The target was a YbgC/FadM family acyl-CoA thioesterase from Actinomycetota.

Target sequence: MAPLRWTFRVRYHECDPQGIVFNAHYVTYFDMTVAEMMREAFPEGGYFGMIETHGVDFVVAELNVRFLASARYDDELELAAEITAVGTTSMQIKVTASRAGELLAEGALRYVWVDAKTWKKTPIPETVLAALEPFRGA

Starting nanobody, numbered sequentially along the chain: EVKLVESGGGLVQPGGSLRLSCAASGSISSLYSIGWYRQTPGKQRDLVADISMFGLKVYGDSVKGRFTISRDNTKNTVYLQMNSLKPEDTAVYYCYGFGKGQEEYWGQGTQVTVSS

Here is the predicted structure of the unmutated complex.
Amino acid sequence: MAPLRWTFRVRYHECDPQGIVFNAHYVTYFDMTVAEMMREAFPEGGYFGMIETHGVDFVVAELNVRFLASARYDDELELAAEITAVGTTSMQIKVTASRAGELLAEGALRYVWVDAKTWKKTPIPETVLAALEPFRGA
Amino acid sequence: EVKLVESGGGLVQPGGSLRLSCAASGSISSLYSIGWYRQTPGKQRDLVADISMFGLKVYGDSVKGRFTISRDNTKNTVYLQMNSLKPEDTAVYYCYGFGKGQEEYWGQGTQVTVSS
């Protein structure tokens, strides 16, 4: 399965006076991309539909970002996300941001799965794993 | 179709604290992110703090360690706790939300003034 791909256009307020995107915004771009993956994996309500149906949630436990080149105001960014590892209660996702084929930034996010009511770590349900399988990378 | 309304601004002495609230007319859980920007006259709006759909928090460099963003989905409200306020924090603070249709939502702003 190909990675989840998603595009959006850089907004003015995301940028410094020279029109360069502040590094902090790449983190939110990565989260938006994971939200889109959840929308595709769980067509009835996306991320929140998953919580309602399966009684599980996930939280970011670790985030690493490499900044390789600058995005600018009005750039159309291509974001790509794939699941790179799945444990019993954990999941790792790699996200990249590109502009016209040029890699600008890459992130590695580690998530921990929890029971939606108790917030204790919980195994990823088999049905959830099946829904996410198309997004696993090579 | 989301409206954002800020409250909690005001005048405070240096070293003091304020808590800003941003109440939404629609569900904030439907936004990719919601947060705060601030603006002084003649300057761009600067990121103060942002919280994503998944609870990831991001802060501007000048406020790290002093400000805390939080979200209460049941009250449809985002909070900014501002501690150890400095005169340089004086600005209009805007609530900002970014929706799944790539729609931008801005509040009207609330003034924070830090002075003796």

All structures and binding outcomes here were computed rather than measured.

Judged against the starting design, the initial template, Y to T at position 96 in CDR3 conferred greatly diminished predicted binding. The tyrosine had packed against the target's H13 and hydrogen-bonded to it, whereas the variant could not be placed reliably on the target. Threonine was probably too short to replace that ring and its distant hydroxyl.

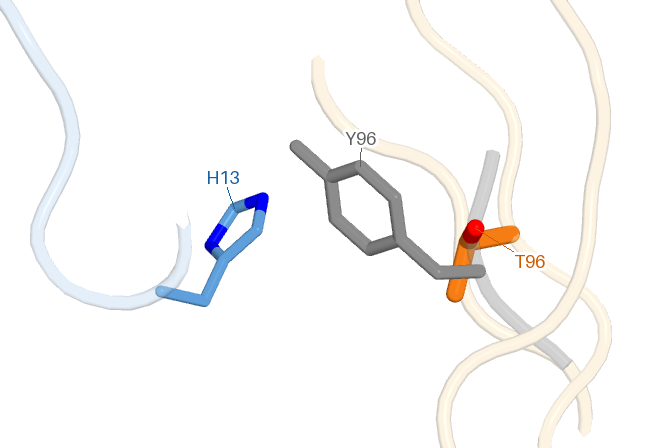
Y to T at position 96 beside the target's H13, with the old side chain gray, the new one orange and the target blue. The close-ups each come from a single predicted structure, whose polar contacts are dashed; the discussion ignores those that don't recur across predictions.

Combining F to L at position 54 with K to R at position 100 gave a predicted improvement, and this variant became the template. In CDR2, leucine kept the phenylalanine's contacts with the target's D31, V34, A35, Y47 and F58, so this largely hydrophobic patch apparently did not require a ring. In CDR3, arginine packed against the target's R39, which lysine had only grazed. Arginines can stack despite their like charges, but neither mutation could be credited separately.

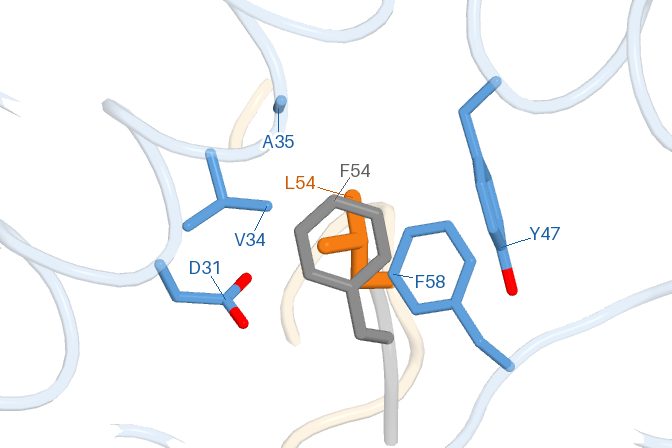
F to L at position 54, with the target's D31, V34, A35, Y47 and F58.

Together, S to P at position 33, Y to H at position 96 and Q to R at position 102 sharply lowered predicted binding, leaving no dependable model of the complex. In the template, S33 had skimmed the target's M32, Y96 had hydrogen-bonded to its R11 and H13, and Q102 to its T7 backbone. Losing Y96 might have been enough, although proline could also have distorted CDR1.

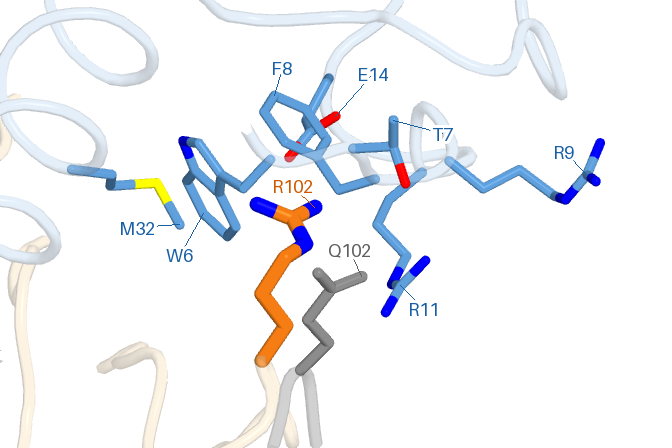
Q to R at position 102, near the target's T7, F8 and R11.

The variant with L to I at position 56 and F to W at position 98 was expected to bind less avidly than the template. Isoleucine kept the target's V27 and D31 and added V60, while tryptophan kept its F8, R11 and M32 and added Y29. The contacts did not explain the decline: touching more of the target was no guarantee of a better fit.

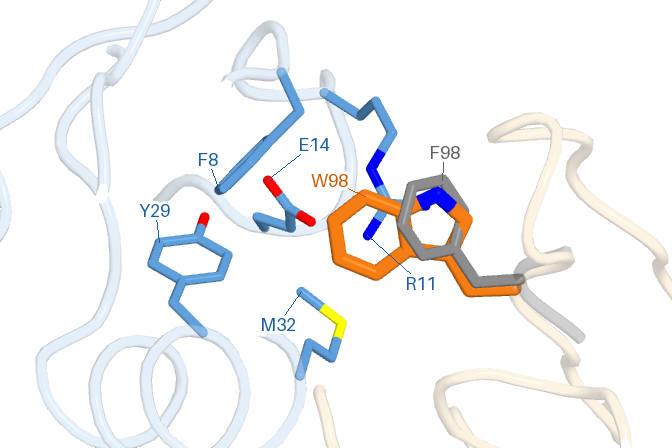
F to W at position 98, with the target's F8, R11, Y29 and M32.

S to Y at position 29, Y to L at position 32 and L to V at position 56 left the binder less able to bind, by prediction. Position 29 still touched the target's F48, and valine exchanged the target's V27 for V60. Leucine at 32 stayed against the target's W6 and M32 but, lacking a hydroxyl, lost the hydrogen bonds to its E36 and R39. That was a plausible cost, though not an isolated one.

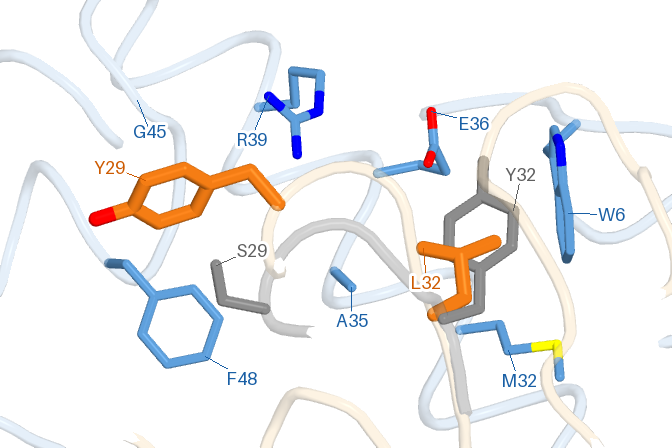
Y to L at position 32 and S to Y at position 29, with the target's W6, M32, E36, R39 and F48.

Relative to the template, L to Y at position 56 with Y to S at position 96 conferred much weaker predicted binding. No convincing arrangement of the two proteins emerged. Tyrosine might have crowded the target's V27 and D31, where leucine had rested, and serine was probably too short to reach its H13.

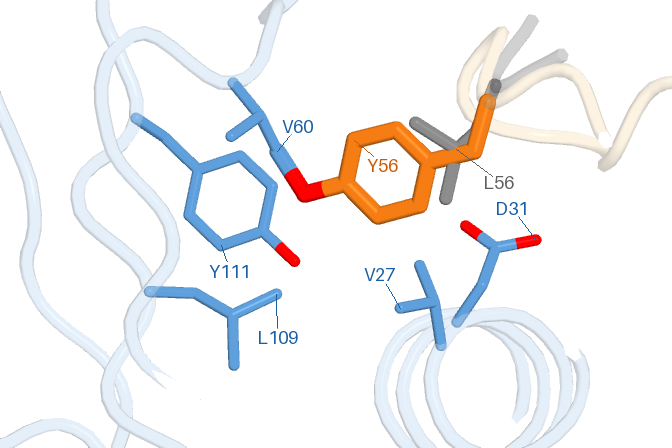
L to Y at position 56, near the target's V27, D31 and V60.

Y to F at position 32, Y to Q at position 96 and F to E at position 98 produced a large predicted regression, with the binding geometry uncertain. Besides replacing Y96, these mutations removed the hydroxyl that had engaged the target's E36 and R39 and put a charge where a ring had met its F8, R11 and M32.

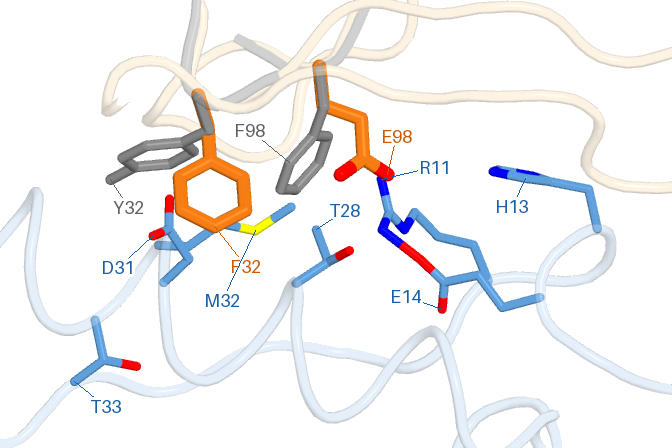
Y to F at position 32 and F to E at position 98, laid onto the template's pose near the target's R11 and M32.

Here S to R at position 52, L to P at position 56 and Y to M at position 96 lowered predicted binding steeply and yielded no trustworthy complex. The small S52 in CDR2 had hydrogen-bonded to the target's D31, and arginine might not have fitted there. Proline could have strained the loop, while methionine lacked the hydroxyl of Y96.

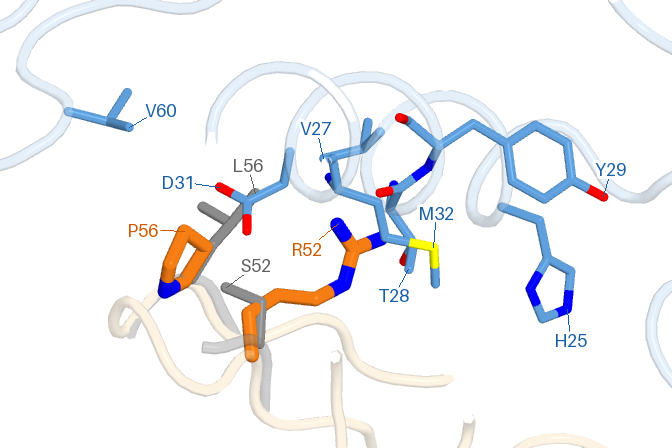
S to R at position 52 and L to P at position 56, laid onto the template's pose near the target's V27 and D31.

The mutant carrying S to R at position 52 and F to Y at position 98 was expected to bind far less avidly. Its placement was unreliable even with Y96 intact. Arginine's charge complemented the target's D31, but its bulk perhaps mattered more; alternatively, the new hydroxyl at 98 was poorly accommodated near the target's F8 and M32.

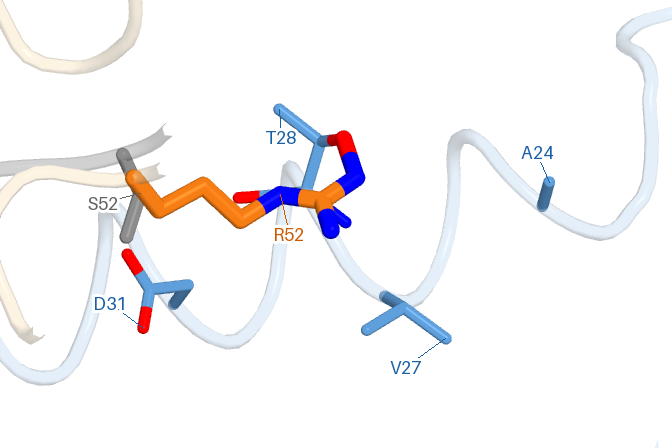
S to R at position 52, with the target's A24, V27, T28 and D31.

S to Y at position 52 with M to R at position 53 was thought to leave the binder much less able to bind. With no credible complex, the cause could only be inferred: a bulky ring replaced the serine beside the target's D31, and a charge replaced the methionine that had lain against its Y47 and F48.

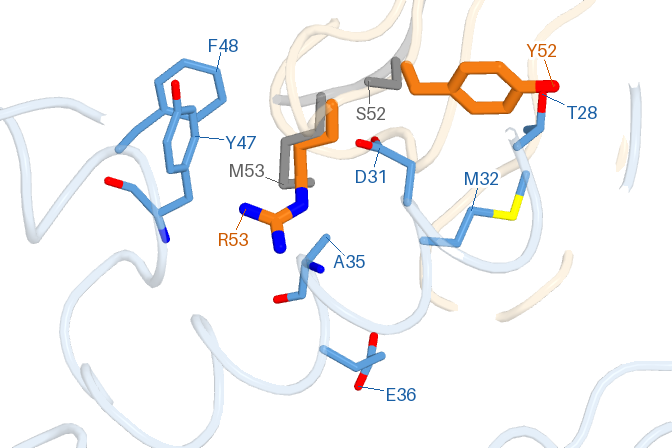
M to R at position 53 and S to Y at position 52, laid onto the template's pose near the target's D31, Y47 and F48.

Compared with the template, Y to V at position 32, V to S at position 58 and E to K at position 104 conferred severely diminished predicted binding. The interface could not be modelled with confidence. Valine lacked tyrosine's reach and hydroxyl, serine gave up a hydrophobic group beside the target's A24, and lysine put a positive charge by its R11. Any of these could have contributed.

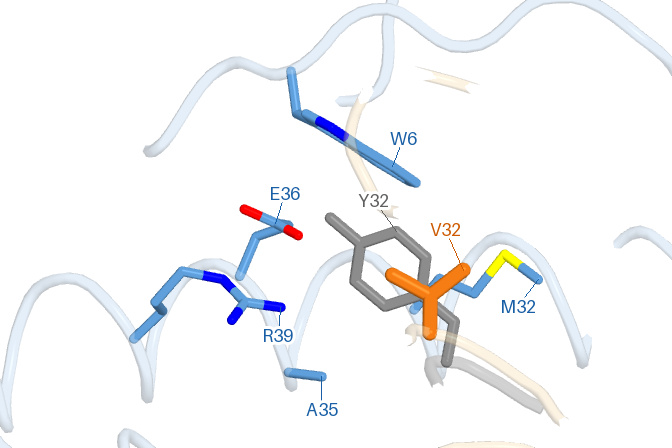
Y to V at position 32, with the target's W6, M32, E36 and R39.

S to K at position 29 in CDR1 was a predicted improvement and was carried into the template. Both residues packed against the target's F48. Lysine's long chain might have covered the ring better, or its charge might have interacted with the ring face, but the contacts alone did not show why.

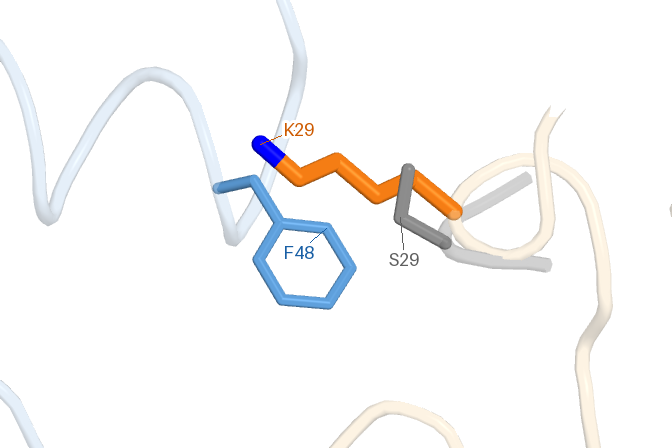
S to K at position 29, beside the target's F48.

M to V at position 53 plus Y to Q at position 96 markedly lowered predicted binding. The shorter valine retained the target's F48 but lost Y47. Glutamine only brushed the target's R11 and H13, and the binder's E104 also lost its hydrogen bond to H13. Both sites seemed to have loosened.

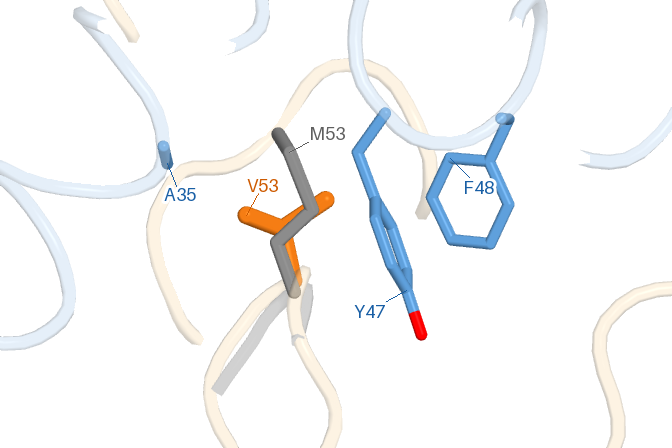
M to V at position 53, with the target's A35, Y47 and F48.

The variant pairing Y to V at position 32 with S to R at position 52 was expected to bind much less avidly than the template, and its position on the target was unresolved. The tyrosine had hydrogen-bonded to the target's W6 and E36, and the serine to its D31. Valine could not make such side-chain bonds, and arginine was possibly too large.

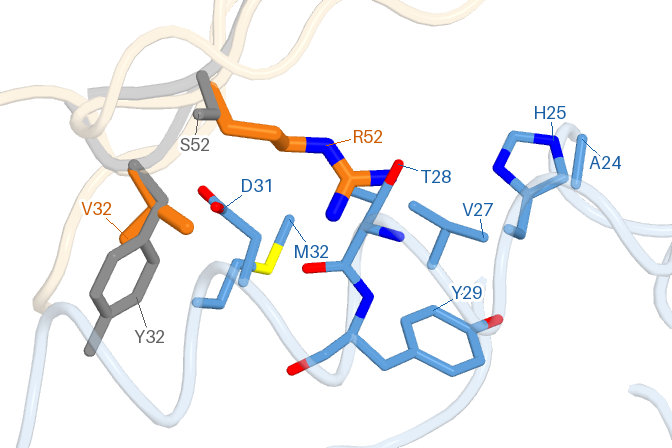
Y to V at position 32 and S to R at position 52, laid onto the template's pose near the target's D31 and M32.

S to T at position 52, G to N at position 55 and V to I at position 58 were predicted to leave the binder better able to bind, and all entered the template. Threonine preserved the hydrogen bond to the target's D31 and added packing against its T28 and D31. Isoleucine settled against the target's A24 and V27, which valine had scarcely reached, while asparagine only grazed its Y47. The binder's L54 backbone also gained a hydrogen bond to D31. Small additions of bulk probably filled gaps, though no mutation was tested alone.

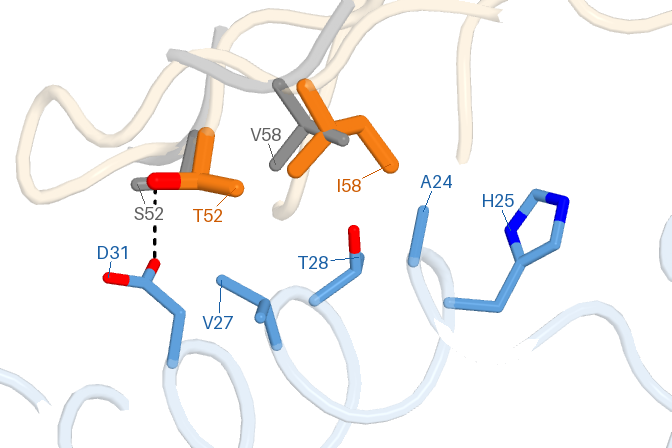
V to I at position 58 and S to T at position 52, with the target's A24, V27, T28 and D31.

Against that template, T to I at position 52, L to R at position 54 and F to Y at position 98 conferred far poorer predicted binding, without a reliable structure. Isoleucine removed the hydroxyl serving the target's D31, arginine brought charge to its V34, Y47 and F58, and tyrosine added polarity near its M32. Their separate effects remained unknown.

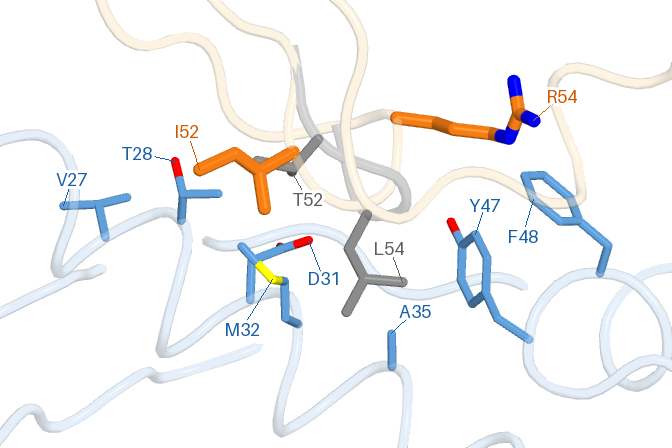
L to R at position 54 and T to I at position 52, laid onto the template's pose near the target's D31 and Y47.

The best design therefore carried K29, T52, L54, N55, I58 and R100. Its modelled interface was confident, and its predicted binding was far better than at the start.

Final sequence: EVKLVESGGGLVQPGGSLRLSCAASGSIKSLYSIGWYRQTPGKQRDLVADITMLNLKIYGDSVKGRFTISRDNTKNTVYLQMNSLKPEDTAVYYCYGFGRGQEEYWGQGTQVTVSS

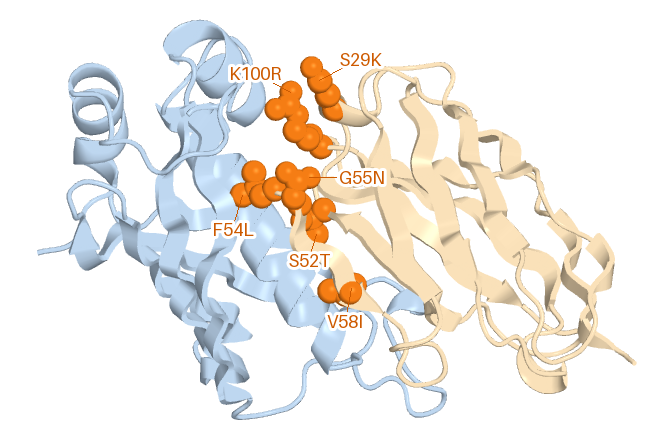
The final complex, with the target pale blue, the binder pale orange and the changed side chains as orange spheres.

Overall, the predictions favored tyrosine at binder position 96 against the target's H13; every variant replacing it fared far worse. They also favored Y32 reaching the target's W6, M32 and E36, F98 against its R11 and M32, and a small hydroxyl-bearing residue at 52 beside its D31. Hydrophobic M53, L54, L56 and I58 suited the target surface spanning A24, V27, V34, Y47, F48, F58 and V60, with K29 also against F48.

The predictions argued against shortening the binder's tyrosines at 32 and 96, placing large residues at 52, charging 53 or 54, enlarging 98 or reversing the charge at 104. Only the preferences for Y96 and K29 rested on single mutations, so the rest remained more tentative.